The starting design was a 79-residue minibinder that sat against an acylphosphatase from Magnetococcales, meeting it with its second and fourth helices and a loop.

Target sequence: MTQDLLLHKRLVVVGRVQGVYYRVSTQQEAEKLGVRGWVKNRPDGAVEIEVHGSPSSVAALVAWCQHGPPGARVESVTSDDCPAVEYPDFQIIRP

Starting binder sequence: GPLGPPPRSLEELERRMAEIAREAKPGDDAALDKFELLRRFLRRHPTPENYRKAKELFPKEMAEFMRLDAERKAAEAGQ

Here is the predicted structure of the unmutated complex.
């Protein structure tokens, strides 16, 4: 059934998105939604996110990423399929 | 991990915050480390005095902690 299907997405968030607590805010939102994966800062200033969860949970997280935390100014969010991976939680990746 | 156990007191938190700032190198994630240390302390020791003193000592980190904490509590309560 489609309710048991998971989506596996790689997101790239472009804008003023580093130095504004985007990663910790994403982690909290993912935990609320039951989404697993990770978030990291990229050297080019973007935030990269891998999300795995139900279609509704992933859609909600992607929608949240369009705005992010109050200090962020998001210019774009791109989403592409990525390989299925089972993560036990949602982690912040450190440099 | 790089943070170790949660600080057991405000004095320990203050000491470890100063260590992070003093030992930070280019490329280190010092801001995240300080935020995570504060969050772990306050989740373990959520007293009004600790909130008040943390707000005085670490205003930037505390503002974000308070925002995220309020959002988390609202989600749990269904508010």
């Amino acid at each position: 059934m489609t309710q048991d299907l998971l989506l596996h997405k790689r997101l790239v968030v472009v804008g003023r998105v580093q130095g504004v607590y985007y990663r910790v805010s994403t982690q909290q939102e993912a935990e609320k939604l039951g989404v697993r994966g990770w978030v990291k800062n990229r050297p080019d200033g973007a935030v990269e996110i891998e999300v795995h969860g139900s279609p509704s949970s992933v859609a909600a997280l992607v929608a949240w990423c369009q705005h992010g935390p109050p200090g962020a100014r998001v210019e774009s969010v791109t989403s592409d399929d990525c390989p299925a991976v089972e993560y036990p939680d949602f982690q912040i990746i450190r440099p | 991990g790089p943070l170790g156990p949660p600080p057991r007191s405000l004095e320990e938190l203050e000491r470890r915050m100063a260590e992070i700032a003093r030992e930070a190198k280019p490329g280190d994630d010092a801001a995240l480390d300080k935020f995570e240390l504060l969050r772990r302390f306050l989740r373990r020791h959520p007293t009004p005095e600790n909130y008040r003193k943390a707000k005085e000592l670490f205003p930037k980190e505390m503002a974000e902690f308070m925002r995220l904490d309020a959002e988390r509590k609202a989600a749990e309560a269904g508010q």

From the loop, binder D29 formed a salt bridge with target R23 and rested against P95. On helix 2, binder L32 lay against target I92 and R94, D33 paired with that same arginine, and F35 covered target Y21 and V24. Along helix 4, binder E64 met target Y21, R67 reached target S25, P69 and P70, L68 sat on target V24, S25 and Q28, and A75 touched target K32. Every complex described here was modelled, and every outcome was a prediction drawn from those models rather than a measurement.

The first step, R67→S on helix 4, was predicted to impair binding severely. The arginine had donated a hydrogen bond to target S25 and stretched along P69 and P70. With serine, the binder could not be placed reliably, perhaps because so short a side chain could not span that gap. The starting sequence remained the working design.

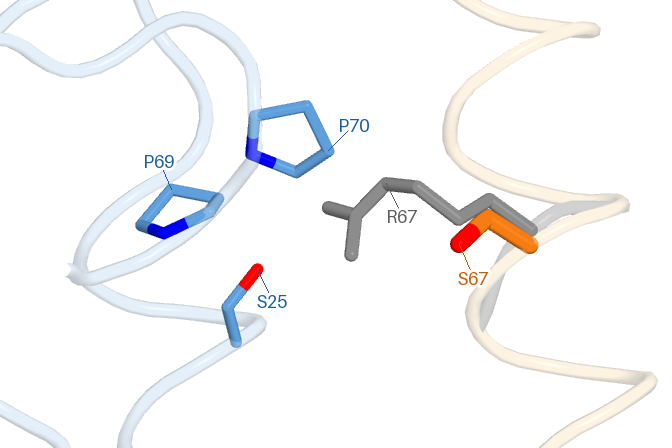
Binder R67→S beside target S25, P69 and P70, with the old side chain in gray, the new one in orange and target residues in blue. Only one of the repeated predictions is pictured each time, with dashes for its possible hydrogen bonds; the text follows the consensus of the predictions, so the two can differ.

E61→D, also on helix 4, ranked better. Glutamate had only grazed target Y21, whereas aspartate made a hydrogen bond to it. The replacement kept the charge and removed one methylene, which probably put the carboxylate in a better position to meet the tyrosine. D61 entered the working design.

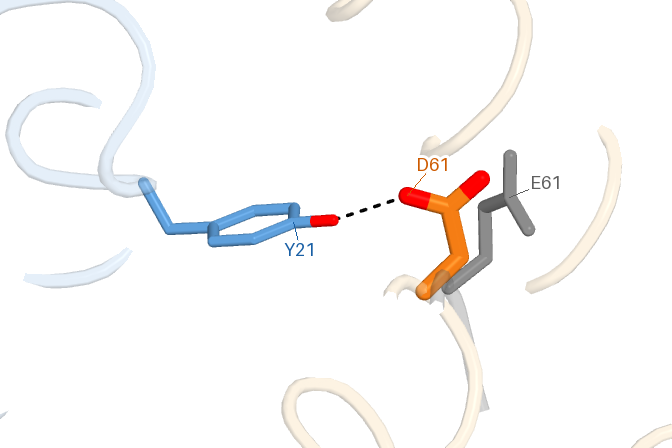
Binder E61→D with target Y21.

Three helix 4 replacements, E64→V, R67→W and A75→M, were together inferior by the score. Valine still met target Y21, but tryptophan went to target Q28 instead of P70, by then the arginine's only steady partner, and methionine lost the contact with target K32. The binder shifted: its R39 and R43 gained salt bridges with target E31, and R39 a hydrogen bond to target Q27, while its L68 left target S25 and Q28. The new polar contacts apparently did not make up for the displacement, and the set was dropped.

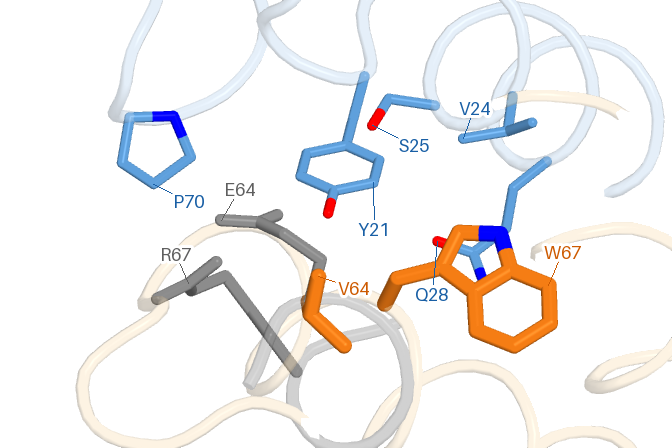
Binder R67→W and E64→V among target Y21, V24, S25, Q28 and P70.

On helix 2, F35→Y was predicted to be strongly deleterious. Phenylalanine had lain against target Y21 and V24, and the tyrosine variant gave no dependable complex. The only difference was a hydroxyl, which suggested that this largely nonpolar spot lacked either the room or a hydrogen-bonding partner for it. F35 stayed.

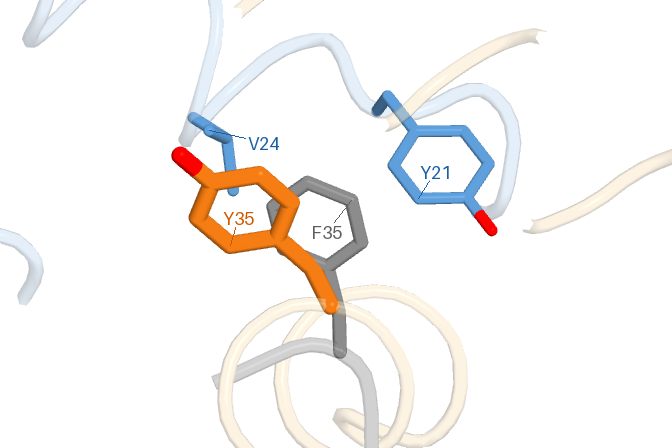
Binder F35→Y next to target Y21 and V24.

The combination of E64→M, L68→M and A75→F on helix 4 was predicted to improve binding. The partners changed little: M64 stayed on target Y21, F75 on target K32, and M68 on target V24 and Q28, keeping the backbone hydrogen bond with Q28 but giving up S25. Methionine may have suited the tyrosine ring better than a charged glutamate, and phenylalanine may have covered more of the lysine's hydrocarbon stem, though this step could not apportion the credit. All three were carried forward.

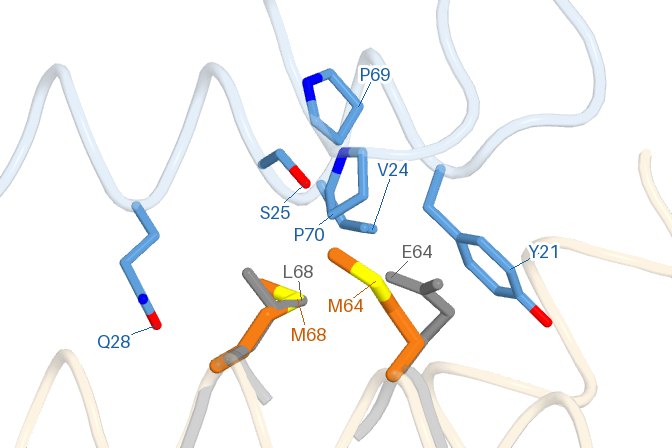
Binder L68→M and E64→M with target Y21, V24, S25, Q28, P69 and P70.

F35→W on helix 2, made with E71→R and R72→L on helix 4, ranked far worse than the new working design. Binder E71 and R72 had merely brushed target Q28, while F35 had been seated on target Y21 and V24. No convincing arrangement emerged for the variant, which was discarded. Crowding by the larger indole was a plausible cause, but the other two replacements could not be excluded.

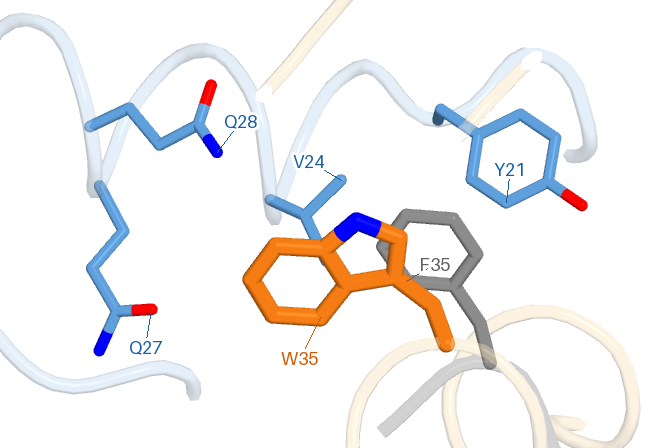
Binder F35→W near target Y21, V24, Q27 and Q28.

A step combining L32→D on helix 2 with K60→E and M64→V on helix 4 was far inferior by the score. In the working design, binder L32 lay against target R23, I92 and R94. Aspartate left the latter two, touched target V24 and formed a salt bridge with R23. Binder D29 lost R23 and P95, hydrogen-bonding instead to target N41 and the backbone of G19. Position 60 still skimmed target Y21, and position 64 still rested on it. The new acid may have competed with D29 for the arginine, although its effect was not isolated. None of these was kept.

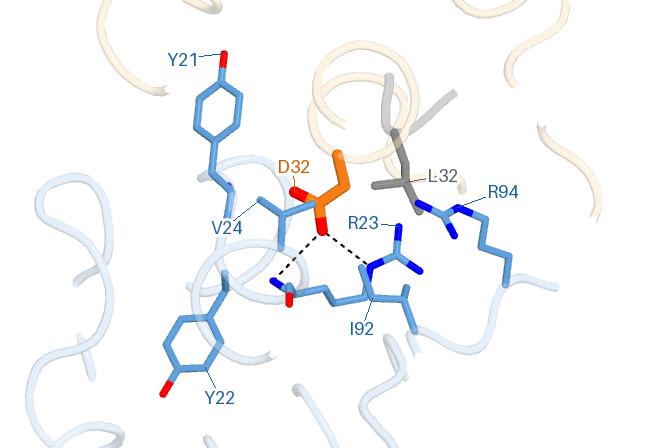
Binder L32→D with target Y21, Y22, R23, V24, I92 and R94.

Made alone, M64→V ranked far worse, so this replacement could have accounted for much of the preceding loss. Both side chains touched target Y21, and the contacts did not explain the difference. Valine's shorter reach and lower helix propensity were possible reasons. Methionine was retained.

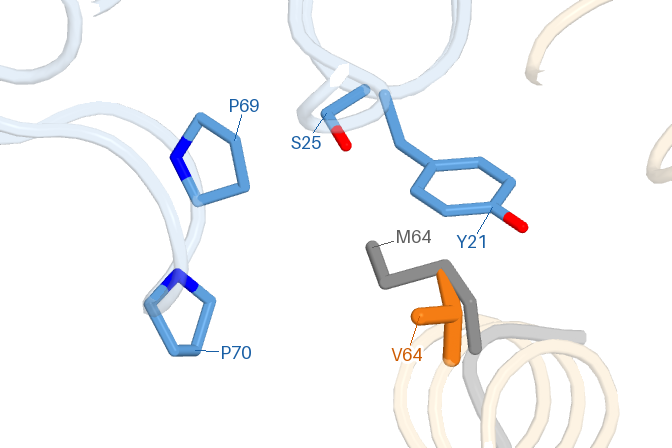
Binder M64→V alongside target Y21, S25, P69 and P70.

The helix 2 replacement D33→Y was predicted to impair binding. Tyrosine still lay against target R94, but the aspartate's salt bridge was gone. An aromatic ring can stack on arginine, yet here an opposite charge seemed the better match, and D33 remained.

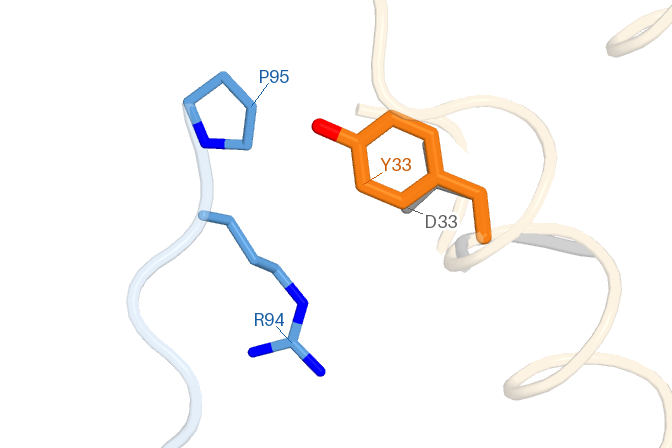
Binder D33→Y beside target R94 and P95.

R39→A, further along helix 2, was predicted to be neutral. The arginine had made only glancing contact with target Q27, and alanine had no lasting partner. The long side chain appeared to contribute little in this orientation of the binder. With nothing gained, the working design kept R39.

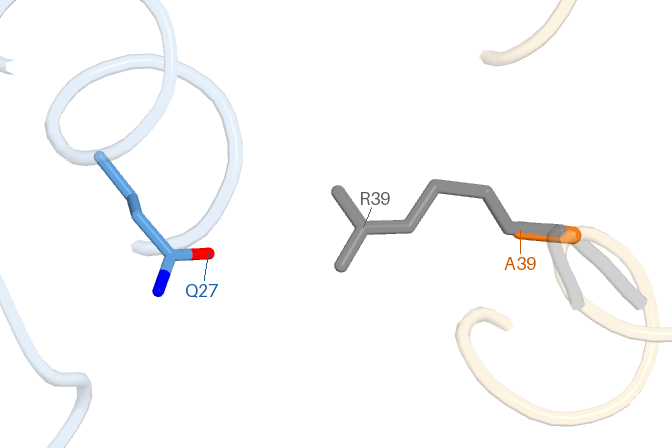
Binder R39→A with target Q27.

With F35→I, the design ranked far worse. The ring's contacts with target Y21 and V24 gave way to a model with no trustworthy placement of the binder. Isoleucine is nonpolar too, so hydrophobicity alone seemed insufficient. Taken with the tyrosine result, this pointed to a need for the flat, unsubstituted ring of phenylalanine, which was kept.

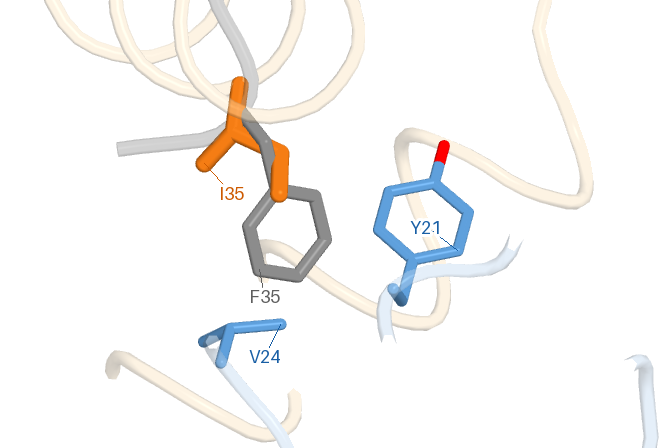
Binder F35→I next to target Y21 and V24.

On helix 4, M68→Y was predicted to be highly deleterious. Methionine had fitted against target V24 and Q28, with a backbone hydrogen bond to the latter, while the variant's position on the target was uncertain. A rigid ring with a polar tip may have been too bulky where the two helices met. M68 stayed in place.

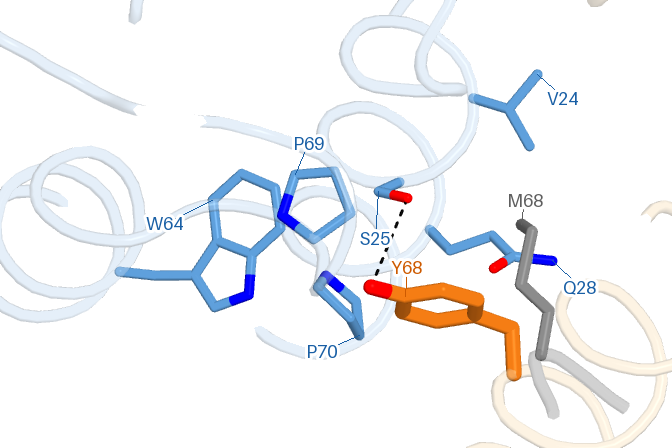
Binder M68→Y among target V24, S25, Q28, W64, P69 and P70.

D29→E in the loop, together with R72→G and F75→E on helix 4, was greatly inferior by the score. Beforehand, D29 had engaged target R23 and P95, R72 had grazed target Q28, and F75 had leaned on target K32. Afterwards the complex could not be modelled with confidence. A longer acid might have misaligned the salt bridge, glycine might have loosened the helix, or the loss of the ring might have mattered. These causes could not be separated, and all three replacements were set aside.

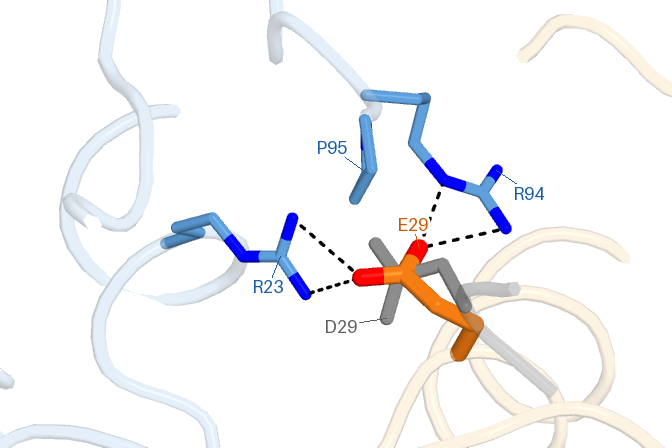
Binder D29→E near target R23, R94 and P95.

M64→Y was predicted to impair binding sharply. Tyrosine met target Y21 just as methionine had, so the contacts offered no explanation. Since both a small branched residue and a large aromatic one had fared poorly, this helix 4 position probably preferred a flexible, unbranched chain. The working design was unchanged.

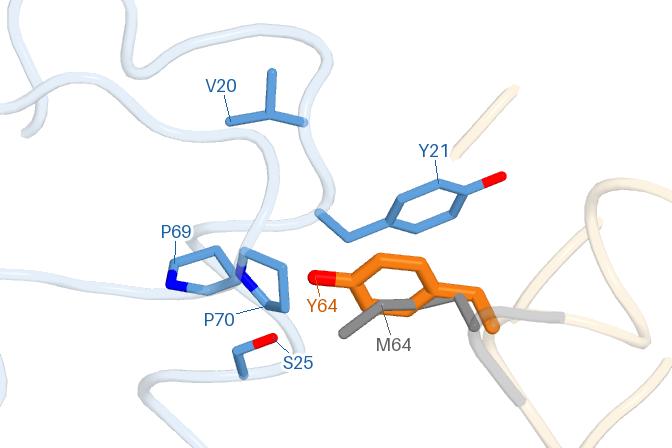
Binder M64→Y with target V20, Y21, S25, P69 and P70.

The reversion M68→L ranked about the same. Leucine kept the contact and backbone hydrogen bond with target Q28, and touched S25 in place of V24. Either aliphatic residue thus seemed adequate, which suggested that the earlier gain from three replacements owed more to M64, F75 or both. The working design continued with M68.

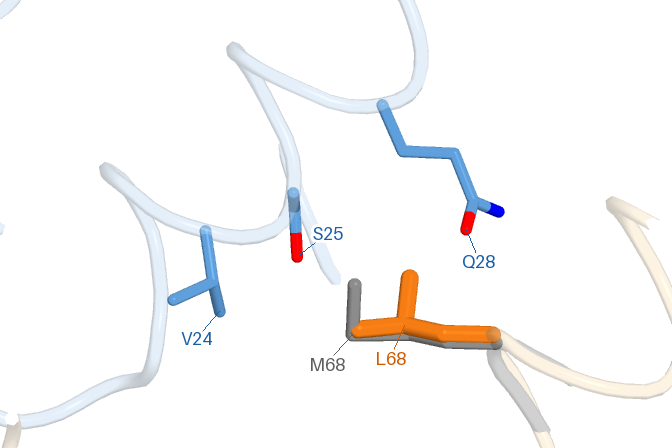
Binder M68→L beside target V24, S25 and Q28.

Together, L32→Q on helix 2 and K60→L and M68→N on helix 4 were predicted to be severely deleterious. Binder L32 had rested on target R23, I92 and R94, and M68 on target V24 and Q28, whereas K60 had scarcely reached target Y21. The variant had no well-defined bound arrangement and was not kept. Putting polar amides at two nonpolar contacts was a likely cause, though no single replacement could be blamed.

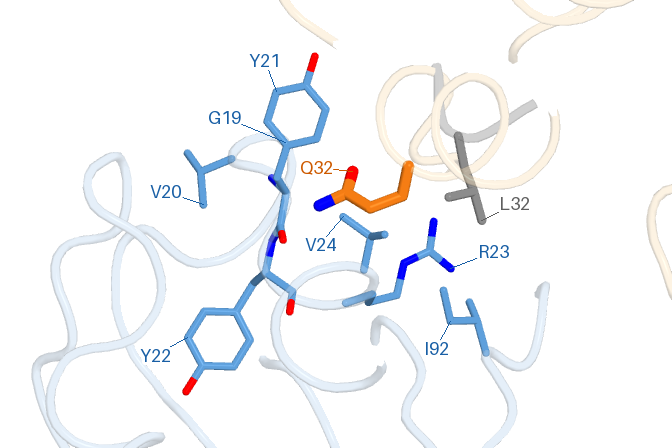
Binder L32→Q with nearby target residues, including Y21, R23, V24 and I92.

In the loop, D29→A ranked far worse. Aspartate had formed the salt bridge with target R23 and touched P95, and with alanine the binder found no reliable seat. Because this replacement came alone, it supported the view that the charge pair helped to anchor the loop, although an effect on loop shape was also possible. D29 was retained.

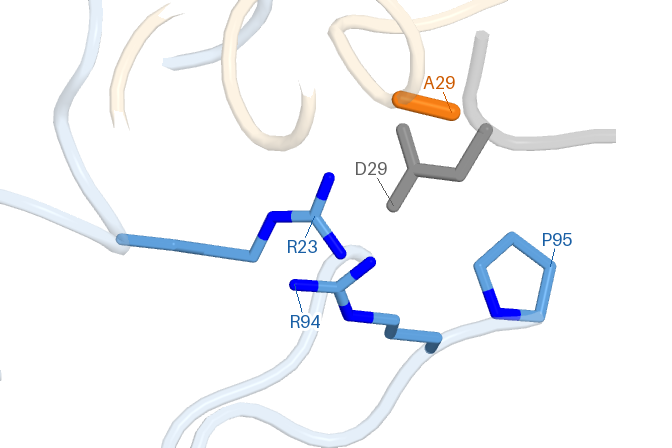
Binder D29→A near target R23, R94 and P95.

The best design overall carried E61→D, E64→M, L68→M and A75→F. It ranked better than the start, and its interface was predicted with confidence.

Final binder sequence: GPLGPPPRSLEELERRMAEIAREAKPGDDAALDKFELLRRFLRRHPTPENYRKAKELFPKDMAMFMRMDAERKAFEAGQ

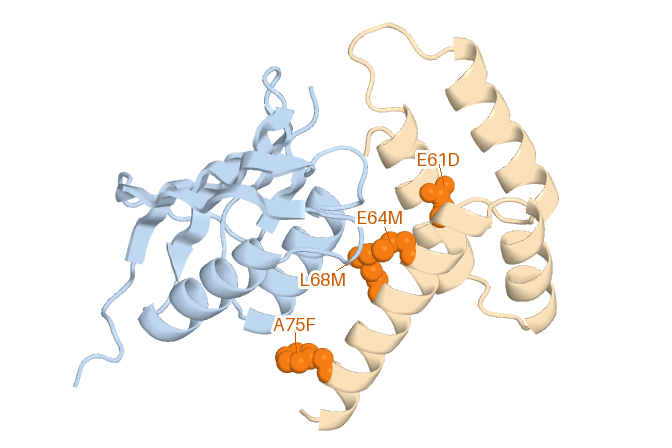
The whole final complex, with the target in pale blue, the binder in pale orange and the side chains that differ from the start as orange spheres.

Against this target, the predictions favored a closely fitted nonpolar center over target Y21, V24 and Q28. On the binder, that meant phenylalanine at 35, methionine at 64, and methionine or leucine at 68. They also favored aspartate at binder position 61 for its hydrogen bond to target Y21. Phenylalanine at 75, against target K32, belonged to a beneficial combination but was never tested alone.

Around that center, the predictions favored aspartates at binder positions 29 and 33, facing target R23 and R94, and the long arginine at 67 beside target P70. Leucine at binder position 32, next to target I92, appeared worth keeping, although its polar replacements came only in combinations. Binder R39 seemed dispensable. The changes to avoid, by these predictions, were removing either salt-bridging acid, cutting R67 down to serine, altering the ring at 35, and placing valine at 64 or tyrosine at 64 or 68.